Substitutions in a Nanobody Against a Nematode DUF1907 Domain-Containing Protein

The target is a DUF1907 domain-containing protein from Strongyloidea, possibly one domain of it.

Target sequence: MGDLGVSAQPGPGEVVHIKCSQRIGKESFPQCIQESLARHYGQSCVSLAGIFALLRGNASVHIAPDFPDKSFRSREEFDQWLQIFNLSAPLICASVINSYDPGFGLRMHHTHCYSSHNDAGHFNNDITPETVEYEGWFTAAEKIYRID

Starting nanobody, numbered sequentially from its first residue: DVQLVESGGGLVQPGGSLRLSCAASGRTSSIDAMGWFRQAPGKEREFVVAISRGGITVDAVSLEGRFTISRDNAKNTVYLQINSLRPEDTAVYYCASAEEFVPIGVLTSSYYDYWGQGTLVTVSS

Computed backbone of the complex, before any changes:
Amino acid sequence: MGDLGVSAQPGPGEVVHIKCSQRIGKESFPQCIQESLARHYGQSCVSLAGIFALLRGNASVHIAPDFPDKSFRSREEFDQWLQIFNLSAPLICASVINSYDPGFGLRMHHTHCYSSHNDAGHFNNDITPETVEYEGWFTAAEKIYRID
Amino acid sequence: DVQLVESGGGLVQPGGSLRLSCAASGRTSSIDAMGWFRQAPGKEREFVVAISRGGITVDAVSLEGRFTISRDNAKNTVYLQINSLRPEDTAVYYCASAEEFVPIGVLTSSYYDYWGQGTLVTVSS
Repeated sequence: MGDLGVSAQPGPGEVVHIKCSQRIGKESFPQCIQESLARHYGQSCVSLAGIFALLRGNASVHIAPDFPDKSFRSREEFDQWLQIFNLSAPLICASVINSYDPGFGLRMHHTHCYSSHNDAGHFNNDITPETVEYEGWFTAAEKIYRID
Repeated sequence: DVQLVESGGGLVQPGGSLRLSCAASGRTSSIDAMGWFRQAPGKEREFVVAISRGGITVDAVSLEGRFTISRDNAKNTVYLQINSLRPEDTAVYYCASAEEFVPIGVLTSSYYDYWGQGTLVTVSS
């Protein structure tokens, strides 16, 4: 049955303007945000979508090649399949961050970045915690569930 | 318990600048979020800016970057620098604190556990 269930806009949340410098912990910028949302909202679904810039520092970024033709047996074999790059600022990243997955298979955070030098990939983390600077703009929305 | 004391309010001219301070005392090791709110006469209290212990800041985009927060963890004090003051900035400015810093949560007044008494800023025309 095709569902014509209630569809609502992700609410246009207020824009959250976030800035920080120097990373103290191990968690990446989007991961820190995700973990704070998860702790506060529990099983209430809150999503942030936005853009952030790495203004200073360097980041680890990866690109997965085409589908592998075999299963990986070790971490080392998987790492050889991934192509990992160190990219310098400035990087522009688009990010979606979720507080909780109510069973939809959501990724808790997912960040794609690109540089002004035509490099692109999946953001892992900055690798320069002492000098890194981030600035970002995010909007919040609650998810809308379909009713059958 | 946590106690918050604001200072630095007063009468200023339009276009001027002012620096507010908020000193925290008591169980300050539990504080992560510190923020500033303001309440103009006849209006609801509104969010201005917040900062985490680690230096992450969130501000209200509508305030056009004229409000800057900084934090001295050794002194358990946050500062609010207000630049290019306008008559509509006239308000009582309140400091508030909470145990966690959550970027969406810090926008709402009910998120905060402790509040100061406020300091009045008047911008004369």

Structures and outcomes alike are computed here: a model's prediction, not a laboratory measurement, settles how each round turns out.

1. With respect to the target, is the G55M/L107R variant of the binder predicted to bind more tightly than the reference, which for now is the starting design? Gly55 sits in CDR2 and only grazes the target's Lys19 and Cys20; Leu107, in CDR3, makes slight contact with the target's Val16. Yes, tighter binding is predicted, and both substitutions carry forward. Met55 now rests against the target's Ile24, while Arg107 forms a salt bridge with the target's Glu14 and its side chain hydrogen-bonds to the backbone of Val15. The binder's Glu100 loses its salt bridge with the target's Arg39. A positive charge facing Glu14 probably helps, but two changes arrived together, so neither can claim the gain yet.

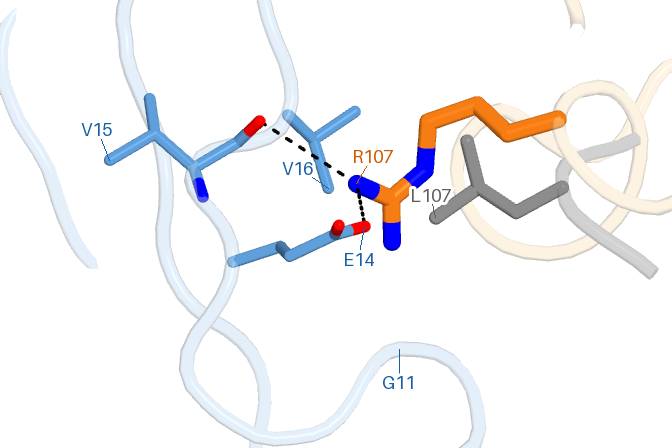
Close-up of L107R, with the old side chain in gray, the new one in orange and the target's Gly11, Glu14, Val15 and Val16 in blue. Each close-up shows one of several predicted models, with close polar atoms joined by dashes; the text counts only contacts that most of the models share.

2. Does R107L confer improved recognition of the target? This puts leucine back in CDR3 while Met55 stays. Arg107 holds the salt bridge to the target's Glu14 and the hydrogen bond to the backbone of Val15. No, recognition is predicted to worsen, and the reference keeps Arg107. Leu107 has only a glancing contact with the target's Val16, and Met55 loses its packing on Ile24. Because only position 107 changes, this round isolates it: arginine is favored over leucine here, plausibly because leucine has no charge to offer Glu14.

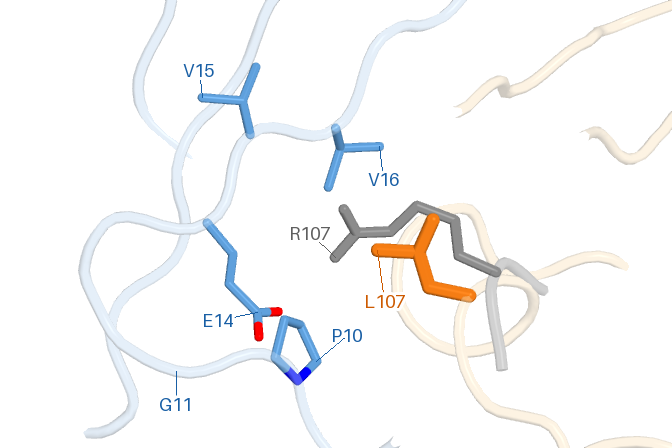
Close-up of R107L, with the target's Pro10, Gly11, Glu14, Val15 and Val16 drawn.

3. Should I expect V58I to boost binding? Val58 lies in CDR2, its side chain against the target's Val16 and Ile18. No, expect a decline, so the model predicts, and valine stays. Ile58 touches the same two target residues. The contacts therefore don't explain the result; the extra bulk of isoleucine may fit less well, but that is only a guess.

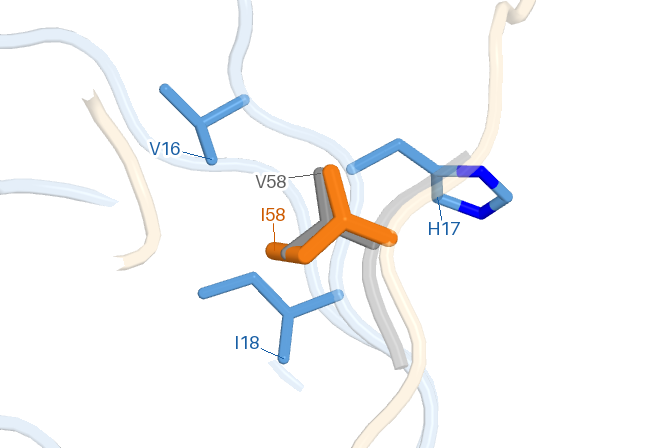
Close-up of V58I, with the target's Val16, His17 and Ile18 drawn.

4. Quick sanity check on D59Q/R107S: gain, loss, or wash? Asp59, in CDR2, pairs backbone to backbone with the target's His17. Its side chain also hydrogen-bonds to His17, packs against it, and forms a salt bridge with the target's Lys19. Arg107 has its contacts with Glu14 and Val15. Loss, by prediction, and neither substitution is kept. Gln59 retains the backbone pairing and packs on both His17 and Lys19, but Ser107 merely brushes Glu14. Elsewhere in the binder, Ile104 gains contact with the target's Val16 and Val61 loses contact with His17. Each substitution removes a charge, and this round alone can't say which one matters.

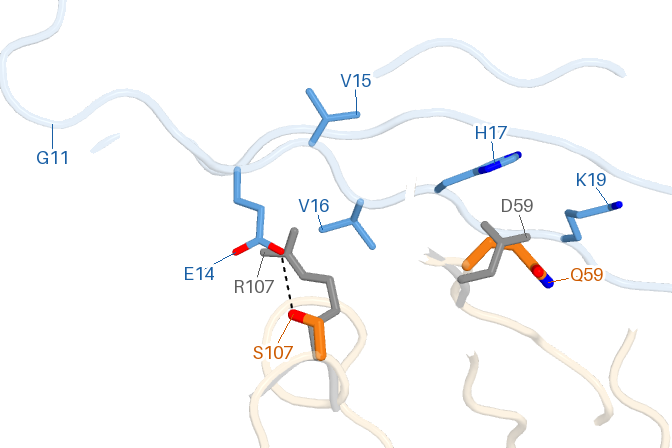
Close-up of D59Q and R107S, with the target's Gly11, Glu14, Val15, Val16, His17 and Lys19 drawn.

5. Could you please describe how the D59Q variant fares against the target compared with the reference? Here Arg107 is untouched, and only Asp59, with its contacts to the target's His17 and Lys19, is replaced. It is predicted to fare about equally, and the reference stays as it is. Gln59 keeps the backbone pairing with His17 and packs on both target residues, though the salt bridge is gone. A polar side chain of this size seems able to make up for the missing charge. By comparison, the loss in the previous round points toward Ser107, or toward the pair acting together.

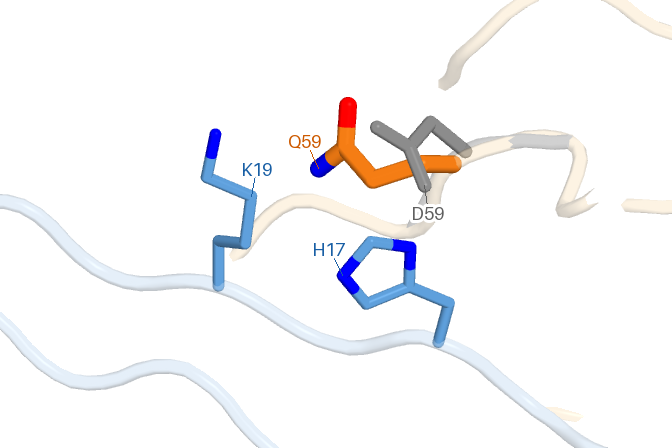
Close-up of D59Q, with the target's His17 and Lys19 drawn.

6. Would you keep the P103L variant or drop it? Pro103 is in CDR3 and packs on the target's Ile18. Drop it; predicted binding suffers badly. The model finds no placement for the variant that it trusts, so there are no new contacts to read. Leucine is nonpolar too, so loss of greasy character can't be the reason. Proline's rigidity may matter in this loop, though the prediction doesn't show that directly.

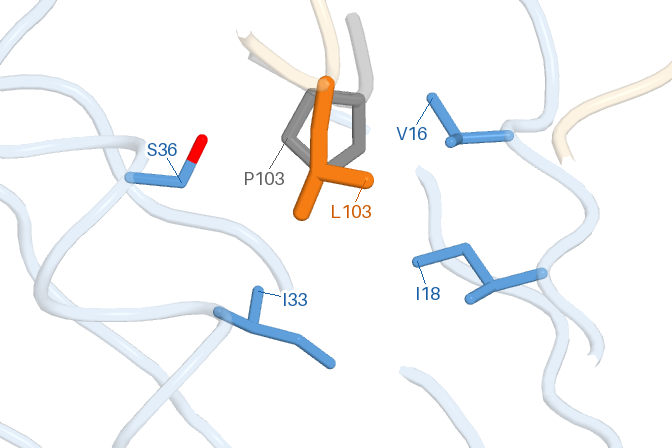
Close-up of P103L, with the target's Val16, Ile18, Ile33 and Ser36 drawn.

7. With respect to the target, is the D59E/P103S variant predicted to bind more tightly than the reference? Asp59 has its hydrogen bonds and packing at the target's His17 and its salt bridge with Lys19; Pro103 rests on the target's Ile18. No; binding is predicted to be far weaker, and both original residues remain. Again no reliable pose emerges. Serine is small and polar, a poor match for Ile18, but with two substitutions at once the blame can't be divided.

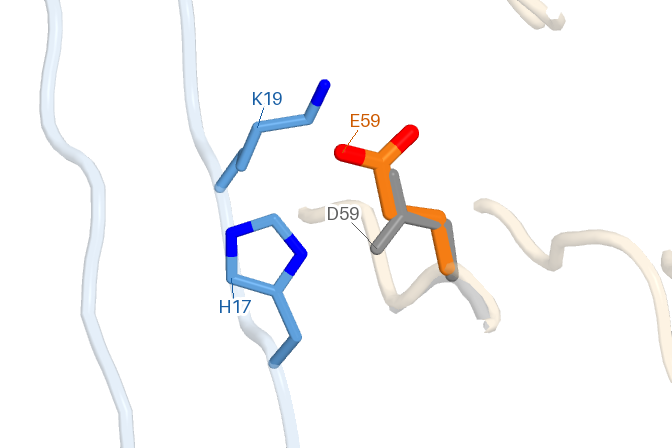
Close-up of D59E, laid onto the earlier design's pose, with the target's His17 and Lys19 drawn.

8. Does D59T confer improved recognition of the target? Once more the residue leaving is Asp59, the CDR2 partner of the target's His17 and Lys19. No, recognition is predicted to worsen greatly, so aspartate stays. Thr59 keeps only the backbone pairing with His17; the side-chain hydrogen bond, the packing and the salt bridge all vanish, and the binder's Val61 lets go of His17. Threonine is polar, like glutamine, but shorter and probably unable to cover the same ground.

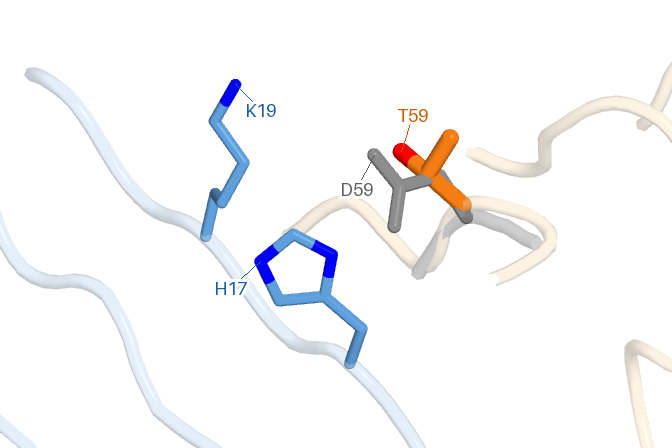
Close-up of D59T, with the target's His17 and Lys19 drawn.

9. Should I expect I56G/D59V to boost binding? Ile56, in CDR2, packs on the target's Cys20, and Asp59 serves His17 and Lys19 as before. No, expect a steep decline, according to the prediction; both substitutions are dropped. The variant has no dependable pose. Glycine has no side chain to pack with, and valine can offer neither charge nor hydrogen bond, so either change could plausibly hurt. Their shares remain unknown.

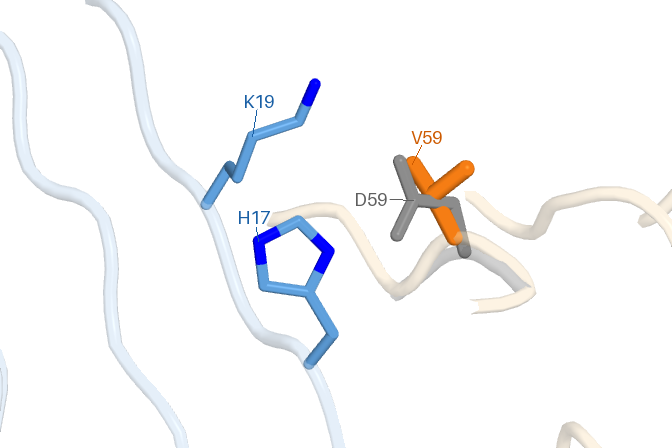
Close-up of D59V, laid onto the earlier design's pose, with the target's His17 and Lys19 drawn.

10. Quick sanity check on T108S: gain, loss, or wash? Thr108 is a CDR3 residue with no steady contact to the target. Gain, by prediction, and Ser108 joins the reference. Serine doesn't settle against the target either, so the contacts leave the improvement unexplained. Both residues carry a hydroxyl, and serine is simply smaller; any benefit would have to be indirect.

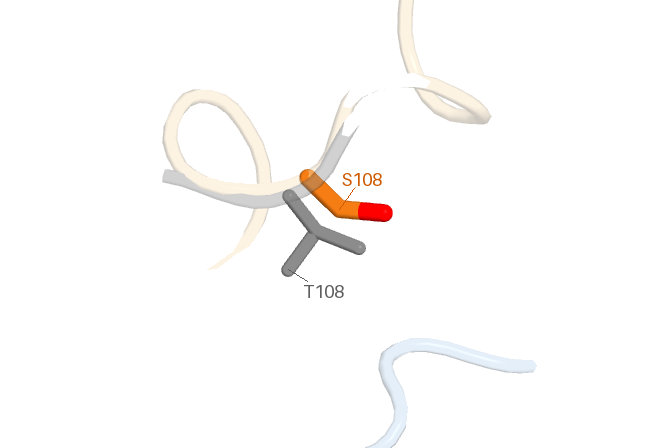
Close-up of T108S, where no target residue is close enough to be drawn.

11. Could you please describe how the D59E variant fares compared with the reference? Aspartate's neighbors are still the target's His17 and Lys19, and this time Pro103 is left alone. It is predicted to fare worse, and Asp59 stays. Glu59 retains the backbone pairing with His17 and the salt bridge with Lys19, against which it also packs, but its side chain no longer hydrogen-bonds to His17 or packs there. Keeping the negative charge is evidently not enough; the longer side chain seems to serve Lys19 at the expense of His17.

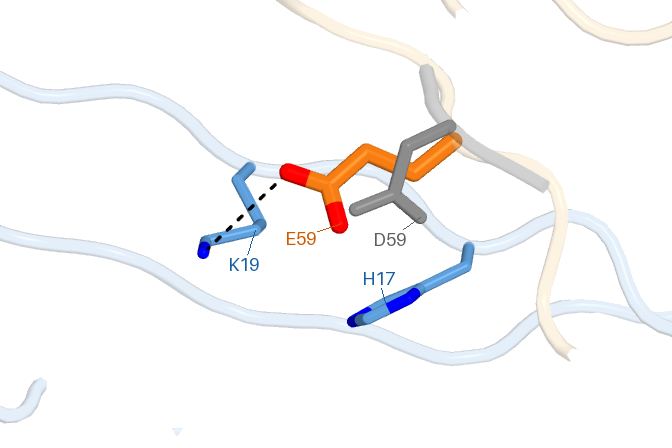
Close-up of D59E, with the target's His17 and Lys19 drawn.

12. Would you keep the Y111L variant or drop it? Tyr111, toward the end of CDR3, lies near the target's His40 with little real contact. Keep it; binding is predicted to improve, and Leu111 enters the reference. Yet leucine has no steady target contact, and the binder's Pro103 even loses its packing on Ile18. Nothing in the contacts accounts for the gain. It does suggest that the tyrosine's aromatic ring was not needed here.

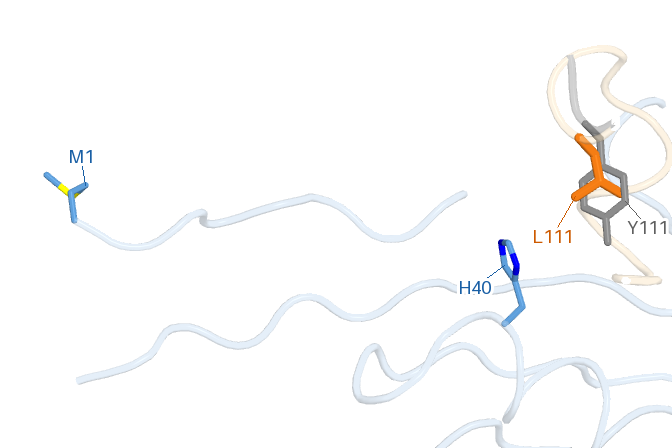
Close-up of Y111L, with the target's Met1 and His40 drawn.

13. With respect to the target, is the D59T variant predicted to bind more tightly than the reference, now that Ser108 and Leu111 are in place? Asp59 still has its full set of contacts with the target's His17 and Lys19. No; much weaker binding is predicted, as before, and the reference is unchanged. Thr59 again keeps just the backbone pairing with His17, and Val61 again loses its contact there. The short, uncharged side chain looks like a poor substitute in either background.

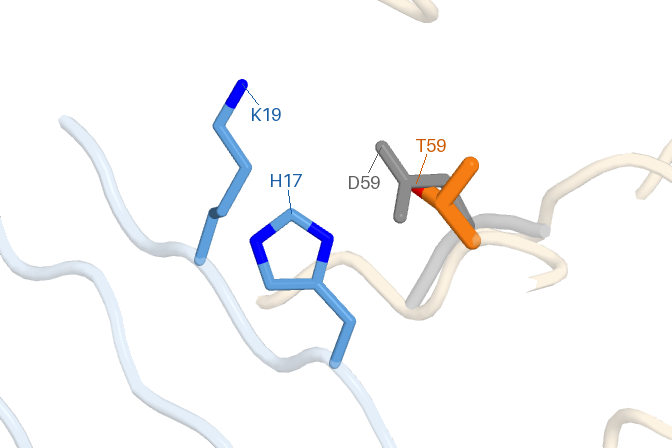
Close-up of D59T in the newer background, with the target's His17 and Lys19 drawn.

14. Does D59L confer improved recognition of the target? The question is whether a greasy side chain can replace Asp59 beside the target's His17 and Lys19. No, recognition is predicted to worsen severely, and leucine is left out. Leu59 keeps the backbone pairing and packs on both target residues, much as glutamine did, but without polar side-chain contacts. Nearby, the binder's Met55 loses the target's Gln22 and Val61 loses His17. Packing alone seems insufficient; the site probably wants a polar group too.

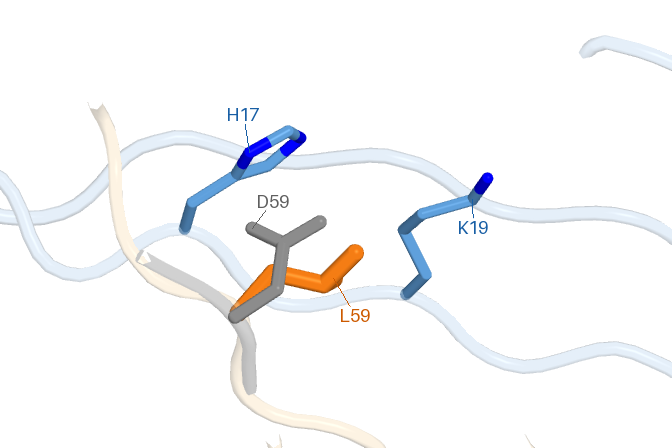
Close-up of D59L, with the target's His17 and Lys19 drawn.

15. Should I expect I56T/T57S to boost binding? Ile56 packs on the target's Cys20 and Phe29. Its CDR2 neighbor Thr57 pairs backbone to backbone with the target's Lys19, and its side chain adds a hydrogen bond to the Lys19 backbone. No, expect a sharp decline, the model predicts; both residues stay. No trustworthy pose is found. Threonine is more polar than isoleucine and suits Cys20 and Phe29 less well, which may contribute, but the two changes can't be separated.

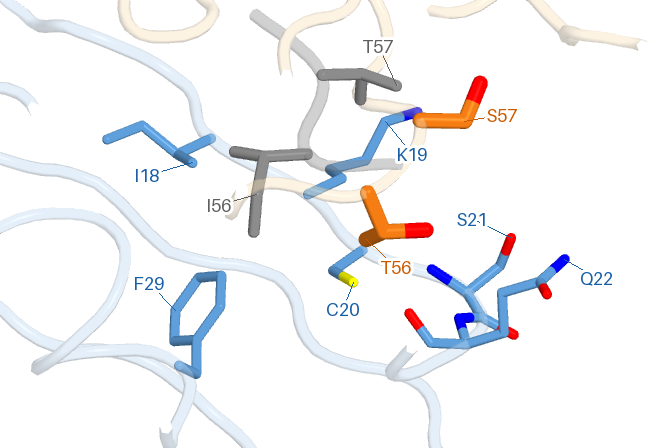
Close-up of I56T and T57S, laid onto the earlier design's pose, with the target's Ile18, Lys19, Cys20, Ser21, Gln22 and Phe29 drawn.

16. Quick sanity check on T57V/G105V: gain, loss, or wash? Thr57 has its two kinds of hydrogen bond to the target's Lys19, while Gly105, in CDR3, has no steady target contact. Gain, by prediction, and both valines are carried forward. Val57 gives up the side-chain hydrogen bond but keeps the backbone pairing and packs on Lys19; Val105 packs on the target's His40. The binder's Pro103 regains Ile18, while Val102 loses Tyr41. Added nonpolar surface is a likely reason, though which valine matters more is unresolved.

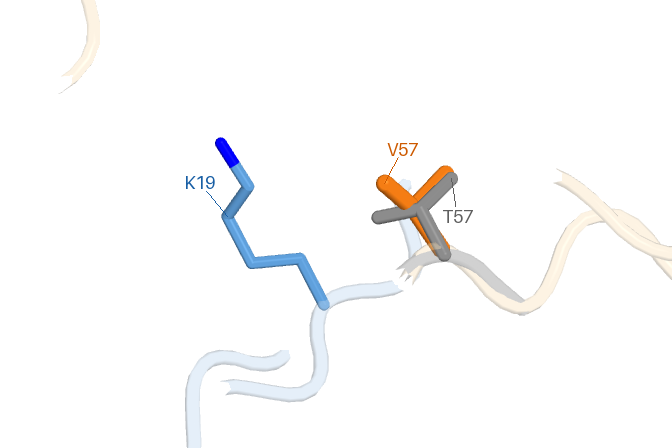
Close-up of T57V, with the target's Lys19 drawn.

The best design overall is this last one, which differs from the start by G55M, T57V, G105V, L107R, T108S and Y111L. It is predicted to bind far better than the starting design, with a confidently modelled interface.

Final nanobody sequence: DVQLVESGGGLVQPGGSLRLSCAASGRTSSIDAMGWFRQAPGKEREFVVAISRGMIVVDAVSLEGRFTISRDNAKNTVYLQINSLRPEDTAVYYCASAEEFVPIVVRSSSLYDYWGQGTLVTVSS

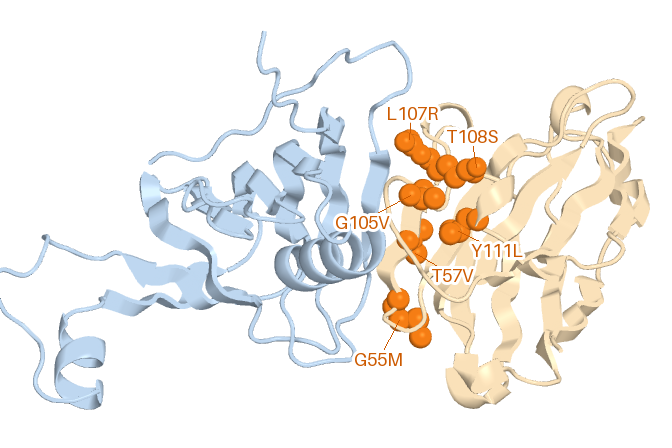
The whole final complex, with the target in pale blue, the binder in pale orange and the side chains that differ from the start as orange spheres.

What does this target want from a binder? The predictions favor a CDR2 that pairs its backbone with the target's strand at His17 and Lys19. Position 59 calls for a polar side chain that serves both residues: aspartate does so, glutamine does about as well, glutamate is worse, and threonine and leucine are far worse. At 56, a nonpolar residue such as isoleucine suits Cys20 and Phe29; glycine and threonine appeared only in poor pairs, so the warning against them is tentative. Valine is preferred to isoleucine at 58, and valine is acceptable at 57, where its share of the gain is unknown. Methionine at 55 touches Gln22 and Ile24 but was never tested alone.

In CDR3, arginine at 107 is the best-supported choice, since it answers Glu14 and its replacement by leucine costs predicted binding. Proline at 103 is worth keeping: leucine there is strongly disfavored, and serine was tried only alongside another change, in a pair that fared badly. Ile104, never varied, fills a nonpolar site formed by the target's Leu37, Leu48 and Ala140, and Val105 may help by covering His40. Serine at 108 and leucine at 111 are also favored, for reasons the contacts don't reveal. Above all, the predictions advise against giving up the polar side chain at 59, the positive charge at 107 or the proline at 103.